Client: These are the two sequences, a bacterial response regulator and the nanobody to be improved against it.
Target (response regulator from Bacillaceae, possibly one domain of it): MSTEPCVYVIEEEPAHSMLLSYHIEKLGFKVKQFESATAFFSSSPSAVHYVIASDNLSDMDNLTFCTKIKDTYHQAQLLITTTSTKGKTCTSCQDINHIYKPFSIQTLYEVVSNTFKIPVTK
Starting nanobody: QVQLQESGGGLVQAGGSLRLSCAASGRTSSLKIVGWFRQAPGKEREFVAAINLNVPLTNYADSVKGRFTISRDNAKNTVYLQMNSLKPEDTAVYYCAAMRWAGPPSSFEYWGQGTQVTVSS

A model of the two together, with the target as the first chain:
């Protein structure tokens, strides 16, 4: 039997968290939501493969968050939601994909599938 | 728990067309992604195309893009691969595969027995 892959959604704004989680579930993933970086890390999940996180969490800056994910869960695929202008990236967090708000639902599907390397993208 | 059966293979001249079908039975409501793979003699199995059953996403290997189309019927129990402009290098056994949860290609857990496609020059 295959394992159930879980996408961890870390987003403190409840309406956005619910919208993201709904669409990620439609895409075919199990979703677990956290309202803060601290809540996520305190839960100490044993296996983390897929993370979607806001770049504006109030309890941890994005650079610190990305670094801690890479150090703790080095194989995790990380997608950052951002309102920053395109072309701005975290210099210490190589190979991190970003999705820029506002985005369409179709763009969300394509970016998530590409970031998580599922077979409905190249 | 899920059974996949391919059909529609056969012999066709180069430039011709075939449509493959993948019929799913059993607990099919759990499936999220269906794909087609192919394996030519002496070569490794390679990805051909995939369709997400819940959202409007498809994907194709570069070697078939523009010539092959993956689709599903309204009943959602059958997935099709329409193969046009066939070339001798498309000759292979074609396999249908499915996964219950989205994931990498290793997550394809259900496989059909395969159907032979032979393209003569």
């Amino acid at each position: 039997m295959s394992t159930e892959p879980c996408v961890y959604v870390i987003e403190e704004e409840p309406a956005h968290s619910m919208l993201l989680s709904y669409h990620i579930e439609k895409l075919g993933f199990k979703v677990k939501q956290f309202e803060s970086a601290t809540a996520f890390f305190s839960s100490s999940p044993s296996a983390v493969h897929y993370v979607i996180a806001s770049d504006n969490l109030s309890d941890m800056d994005n650079l610190t968050f990305c670094t801690k994910i890479k150090d703790t869960y080095h194989q995790a695929q990380l997608l950052i939601t951002t309102t920053s202008t395109k072309g701005k990236t975290c210099t210490s967090c190589q190979d991190i994909n970003h999705i820029y708000k506002p985005f369409s639902i179709q763009t969300l599907y394509e970016v998530v599938s590409n970031t998580f390397k599922i077979p409905v993208t190249k | 728990q899920v059974q996949l059966q391919e059909s529609g293979g056969g012999l066709v001249q180069a430039g011709g067309s075939l449509r493959l079908s993948c019929a799913a039975s059993g607990r099919t409501s759990s499936l999220k992604i269906v794909g087609w793979f192919r394996q030519a003699p002496g070569k490794e199995r390679e990805f051909v195309a995939a369709i997400n059953l819940n959202v409007p996403l498809t994907n194709y290997a570069d070697s078939v893009k523009g010539r092959f189309t993956i689709s599903r019927d309204n009943a959602k129990n059958t997935v099709y691969l329409q193969m046009n402009s066939l070339k001798p290098e498309d000759t292979a056994v074609y396999y249908c595969a499915a996964m219950r949860w989205a994931g990498p290609p290793s997550s394809f857990e259900y496989w059909g027995q395969g159907t032979q496609v032979t393209v003569s020059s």
Where do they meet?

Consultant: On the target, the site joins the loop Ser2 to Pro5, the helix end at Lys26 and Leu27 with the neighbouring Gly28 and Phe29, a helix face with Gln106, Tyr109, Glu110 and Ser113, and the loop Lys117 to Lys122. Tyr50 lies at the edge. The nanobody's CDR2 covers the helix face and the later loop, while CDR3 reaches the early loop, Gly28 and Phe29. Residues are numbered straight along each chain, not by an antibody scheme. The structures are computed, and each effect given here rests on how a structure prediction model scores the interface, not on a measurement. Whether any of these designs really binds is unknown.

Client: The first candidate is p.Asn54Ile in CDR2. How does it fare?

Consultant: It comes out behind in the prediction, so the baseline stays. Binder Asn54 only grazes target Lys26, and the model cannot place Ile54 with confidence. Perhaps a greasy side chain suits this lightly touched, polar spot less well.

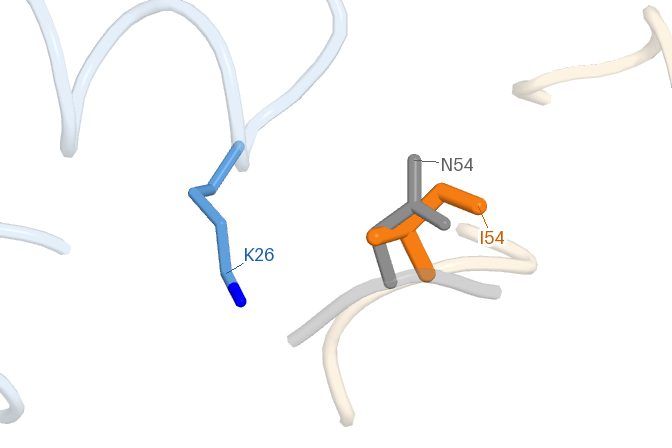
Close-up of p.Asn54Ile, with the old side chain in gray, the new one in orange and target Lys26 in blue. Each close-up shows one of several predicted models, with close polar atoms joined by dashes; only those that persist from model to model count as bonds in the text.

Client: Next door, what does p.Val55Tyr do?

Consultant: Predicted affinity decreases by a wide margin, and the baseline is unchanged. Binder Val55 nestles against target Lys26, Leu27 and Tyr109. Tyr55 has no reliable position there, probably because a large ring does not fit where a compact, nonpolar side chain did.

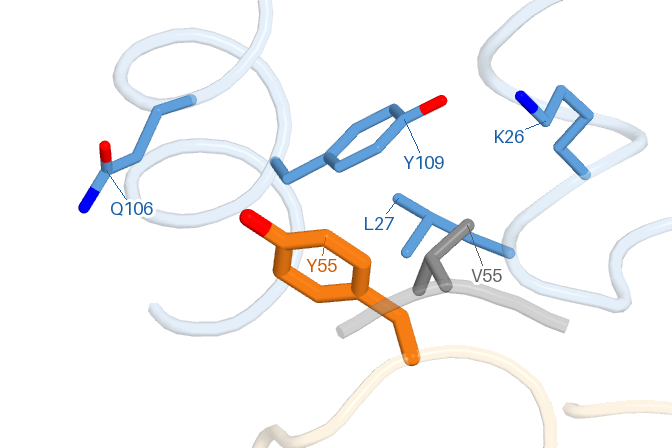
Close-up of p.Val55Tyr, with target Lys26, Leu27, Gln106 and Tyr109.

Client: Then a pair further along CDR2, p.Leu57Val + p.Asn59Tyr?

Consultant: The prediction puts it level with the baseline, which is kept. Binder Leu57 packs against target Val120, whereas Val57 just brushes Leu27 and Ser113. The Asn59 side chain hydrogen-bonds to the backbone of Pro119 and Thr121; Tyr59 rests on Ile118 instead. The whole pose shifts: binder Pro56 loses its contacts with Gln106 and Tyr109, while binder Pro104 gains Pro5. Gains and losses may roughly cancel.

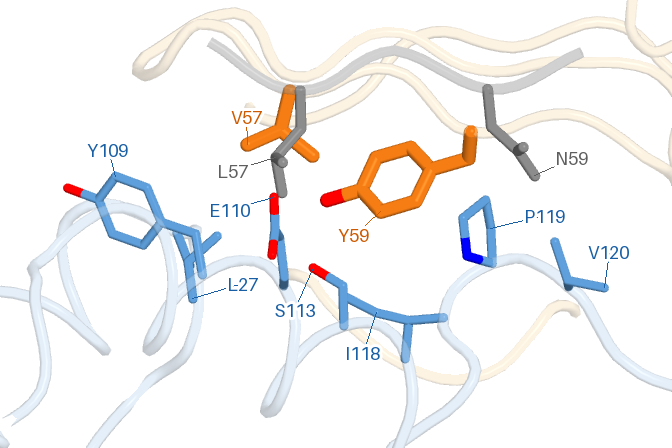
Close-up of p.Leu57Val + p.Asn59Tyr, with target Leu27, Tyr109, Glu110, Ser113, Ile118, Pro119 and Val120.

Client: In CDR3, how about p.Met99Gln + p.Trp101Tyr?

Consultant: This candidate comes out behind in the prediction and is not carried forward. Binder Met99 sits on target Pro119, and Trp101 spreads over Glu4, Pro5, Phe29 and Lys30. Neither replacement is placed confidently. Polar Gln is a less natural partner for Pro119 than Met, but the pair cannot show which change costs more.

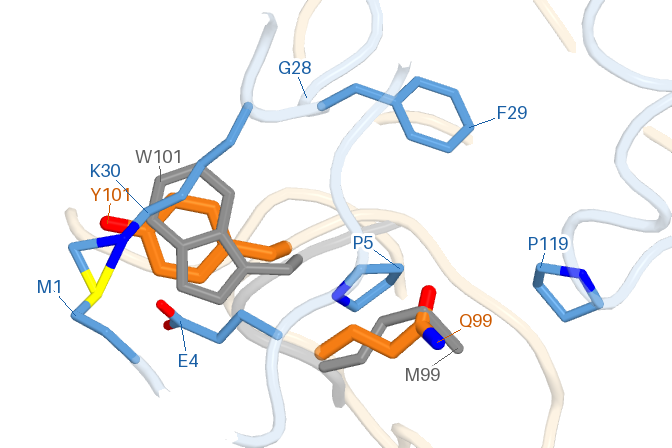
Close-up of p.Met99Gln + p.Trp101Tyr, with target Met1, Glu4, Pro5, Gly28, Phe29, Lys30 and Pro119.

Client: And p.Pro56Arg + p.Trp101Tyr, which joins a CDR2 change to the same CDR3 change?

Consultant: Predicted affinity decreases, leaving the baseline as it was. Binder Pro56 hydrogen-bonds through its backbone to target Gln106 and packs against Tyr109; Arg56 merely grazes Gln106. Tyr101 keeps Glu4 and Lys30 but loses Pro5 and Phe29. Less nonpolar contact is a plausible cause, with the blame still shared.

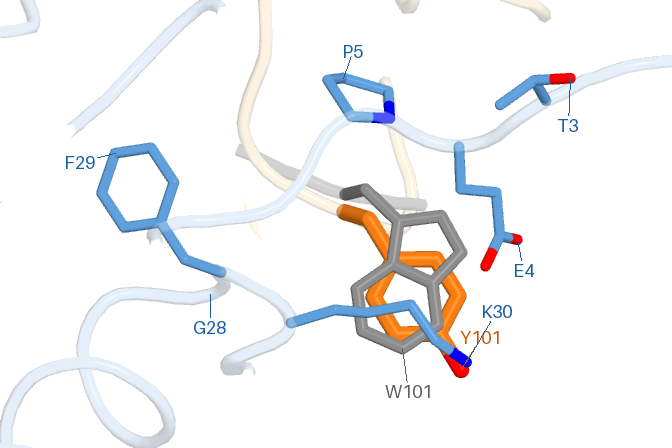
Close-up of p.Trp101Tyr from the paired candidate, with target Thr3, Glu4, Pro5, Gly28, Phe29 and Lys30.

Client: What of two lightly touching positions, p.Thr58Ser + p.Gly103Asn?

Consultant: It too comes out behind, and the baseline stands. Binder Thr58 skims target Val120, and Gly103 skims Tyr50, Lys117, Ile118 and Pro119. The model is unsure where either new side chain goes. Such faint contacts do not explain the drop, nor do they separate the two changes.

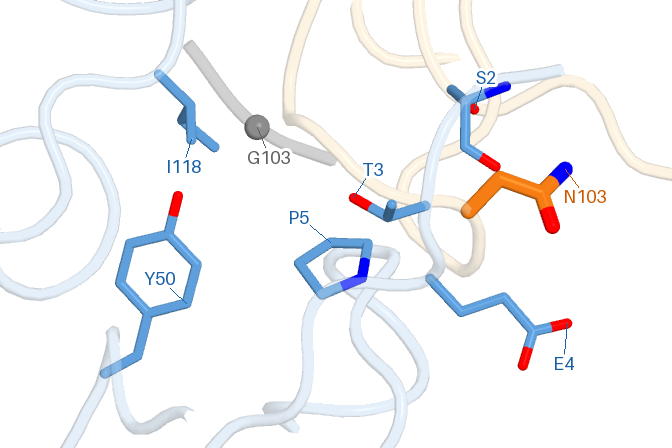
Close-up of p.Gly103Asn laid onto the earlier design's pose, with target Ser2, Thr3, Glu4, Pro5, Tyr50 and Ile118.

Client: Now p.Asn52His + p.Trp101Tyr, one change in CDR2 and one in CDR3?

Consultant: Predicted affinity increases, and this candidate becomes the baseline. His52 keeps the side-chain hydrogen bond to the backbone of target Leu27 that Asn52 made. Tyr101 still packs against Glu4 and Pro5, though without Phe29 and Lys30, and binder Leu57 gains Glu110. Both new side chains can evidently hold key contacts, but the gain cannot be assigned to either.

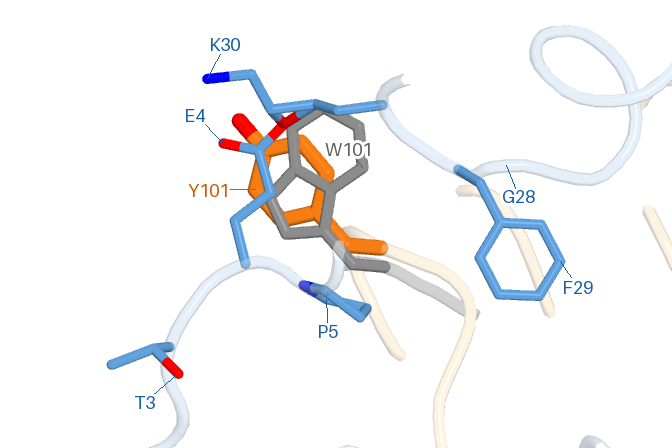
Close-up of p.Trp101Tyr from the paired candidate, with target Thr3, Glu4, Pro5, Gly28, Phe29 and Lys30.

Client: On that new baseline, what happens with p.Ala102Glu + p.Phe108Leu in CDR3?

Consultant: It falls far behind in the prediction, so the baseline holds. Binder Ala102 pairs backbone to backbone with target Gly28 and packs against Gly28 and Phe29, while Phe108 lies on Pro119. Neither Glu102 nor Leu108 is placed with confidence. A larger, charged side chain probably sits badly beside Phe29, though Leu108 may contribute.

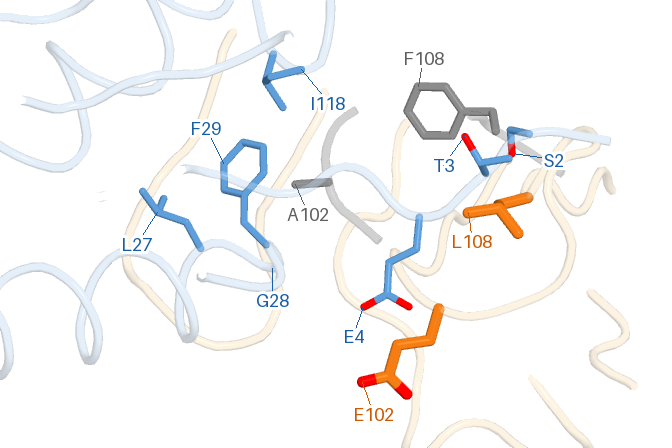
Close-up of p.Ala102Glu + p.Phe108Leu laid onto the earlier design's pose, with target Ser2, Thr3, Glu4, Leu27, Gly28, Phe29 and Ile118.

Client: p.Lys32Asn + p.Leu57Thr spans CDR1 and CDR2. The result?

Consultant: Predicted affinity decreases greatly, and the baseline is retained. Binder Lys32 packs against target Gly28, and Leu57 against Tyr109 and Glu110. Both replacements lack a trustworthy position. Thr offers less greasy surface than Leu, which may matter beside Tyr109, but the share due to Asn32 is unknown.

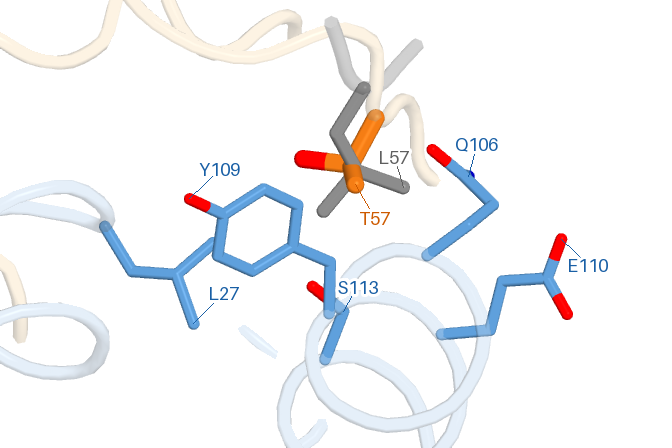
Close-up of p.Leu57Thr from the paired candidate, with target Leu27, Gln106, Tyr109, Glu110 and Ser113.

Client: Suppose CDR2 takes two acids, p.Pro56Asp + p.Asn59Asp?

Consultant: That candidate lands far behind the baseline, which does not change. Binder Pro56 has its backbone hydrogen bond to target Gln106 and its packing on Tyr109; Asn59 now packs against Pro119. The model settles neither Asp. Negative charge is a likely poor match for these largely nonpolar contacts, but the two effects cannot be separated.

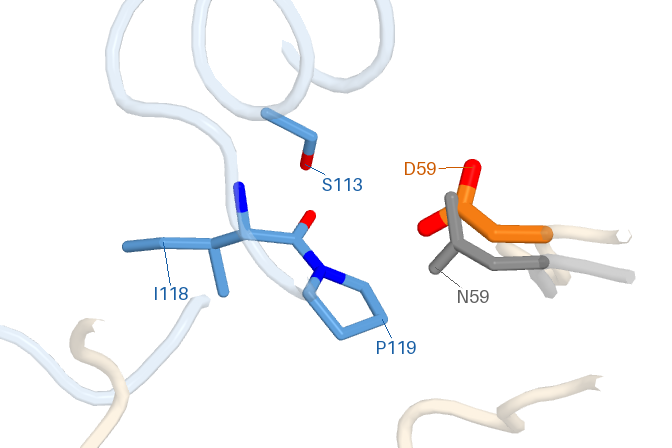
Close-up of p.Asn59Asp from the paired candidate, with target Ser113, Ile118 and Pro119.

Client: Position 103 again, this time alone: p.Gly103Phe?

Consultant: It comes out behind, and the baseline remains. Phe103 does pack against target Glu4, Pro5 and Phe29, where Gly103 made only glancing contacts, and binder Pro104 gains Lys117. Yet neighbouring Ala102 loses its backbone pairing and packing with Gly28, and Leu57 loses Tyr109. The bulky ring probably disturbs more than it adds.

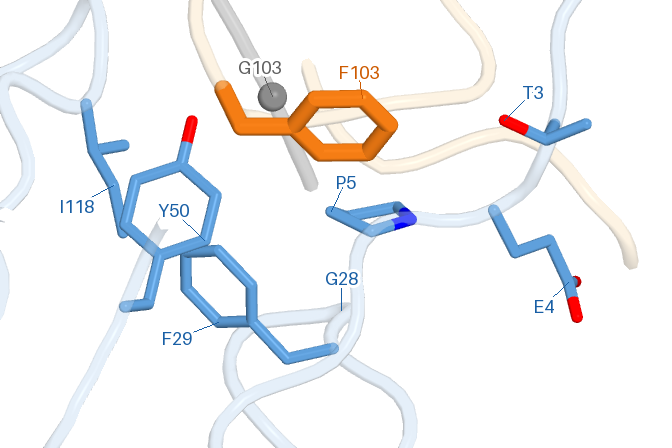
Close-up of p.Gly103Phe, with target Thr3, Glu4, Pro5, Gly28, Phe29, Tyr50 and Ile118.

Client: And p.Asn59Val by itself?

Consultant: The prediction shows no clear difference, so the baseline is kept. Val59 packs against target Pro119 just as Asn59 does. Elsewhere, binder Tyr101 trades Pro5 for Lys30. A small nonpolar side chain seems to be tolerated here.

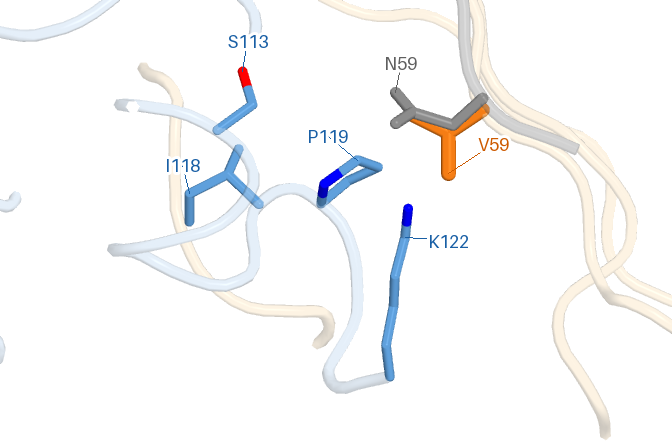
Close-up of p.Asn59Val, with target Ser113, Ile118, Pro119 and Lys122.

Client: Position 54 returns with p.Asn54Arg. What does that give?

Consultant: Predicted affinity increases by a large margin, and this candidate is the new baseline. As a single change, it earns the credit. The contacts do not say why: Arg54 only grazes target Lys26, as Asn54 did, and two positive charges would not be expected to attract.

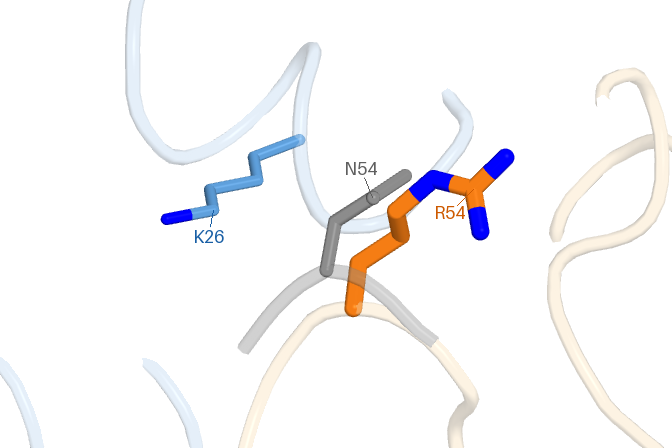
Close-up of p.Asn54Arg, with target Lys26.

Client: With Arg54 in place, how does p.Tyr101Ser behave?

Consultant: It comes out behind, leaving the baseline alone. Binder Tyr101 packs against target Thr3, Glu4 and Pro5; Ser101 keeps the last two but loses Thr3. The smaller side chain, with no ring, likely covers this loop less well.

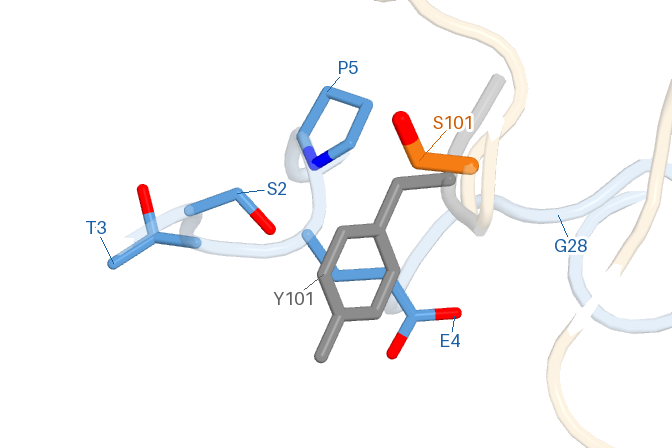
Close-up of p.Tyr101Ser, with target Ser2, Thr3, Glu4, Pro5 and Gly28.

Client: And a greasy side chain at the same place, p.Tyr101Leu?

Consultant: Predicted affinity decreases here as well, and the baseline stays. Leu101 turns to target Pro5, Gly28, Phe29 and Ile118, while binder Arg54 gains Lys26 and Asn59 gains Thr121. Against that, binder Glu109 loses its hydrogen bond to Ser2. More packing does not help, perhaps because the aromatic ring suited the early loop better.

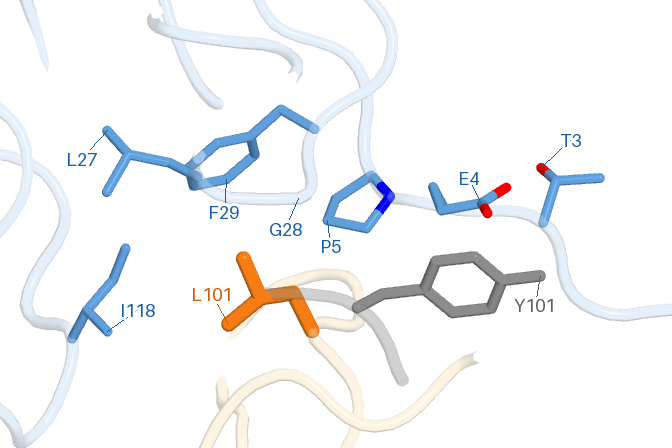
Close-up of p.Tyr101Leu, with target Thr3, Glu4, Pro5, Leu27, Gly28, Phe29 and Ile118.

Client: Then p.Ala50Tyr, at the start of CDR2?

Consultant: It drops far behind in the prediction and is not adopted. Tyr50 of the binder keeps target Pro119, adds Ile118 and hydrogen-bonds to its backbone. However, binder Ile33 and His52 lose Val120, and Leu57 loses Tyr109. The large side chain probably crowds its neighbours out of place.

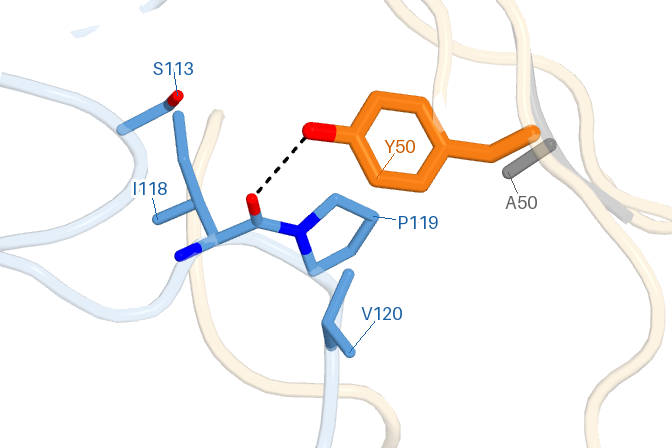
Close-up of p.Ala50Tyr, with target Ser113, Ile118, Pro119 and Val120.

Client: Which design stands at the end?

Consultant: The best is the baseline carrying p.Asn52His + p.Asn54Arg + p.Trp101Tyr, predicted to be far ahead of the start, with a confidently modelled interface.
Final nanobody: QVQLQESGGGLVQAGGSLRLSCAASGRTSSLKIVGWFRQAPGKEREFVAAIHLRVPLTNYADSVKGRFTISRDNAKNTVYLQMNSLKPEDTAVYYCAAMRYAGPPSSFEYWGQGTQVTVSS

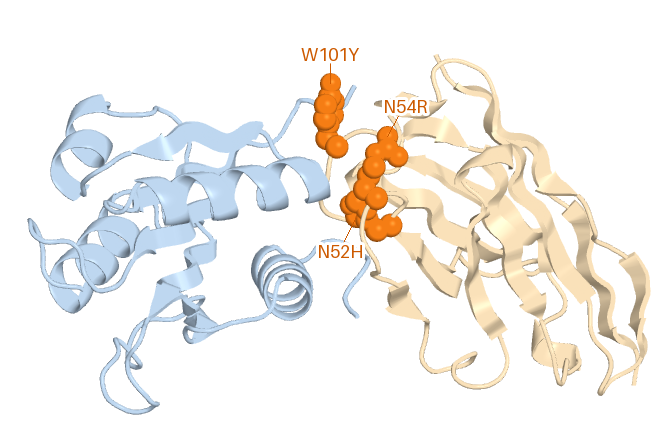
The whole final complex, with the target in pale blue, the binder in pale orange and the side chains that differ from the start as orange spheres.

Client: So what does this target want from a binder?

Consultant: Along the helix face, the predictions favor compact, nonpolar CDR2 side chains: Val55, Pro56 and Leu57. Tyr at 55 is clearly disfavored; the losses at 56 and 57 came in pairs, so they are less certain. Position 52 wants a polar side chain that can reach the backbone of Leu27, and His or Asn does so. Arg is strongly favored at 54 and Ile is not, for reasons the contacts leave open.

Facing Pro119, small Ala50 leaves its neighbours room, which Tyr does not. Position 59 accepts Asn or Val, while Asp is suspect. Met99 and Phe108 look like sound nonpolar partners, though their replacements were only tried in pairs.

Against the early loop, position 101 favors an aromatic side chain: Tyr serves in the best design, and both Ser and Leu fall short. Beside it, Ala102 and Gly103 should probably stay small, so that the backbone pairing with Gly28 survives. Above all, the predictions advise against bulk in the tight spots and against acids on the nonpolar surface, and they show that added contacts do not guarantee a better result.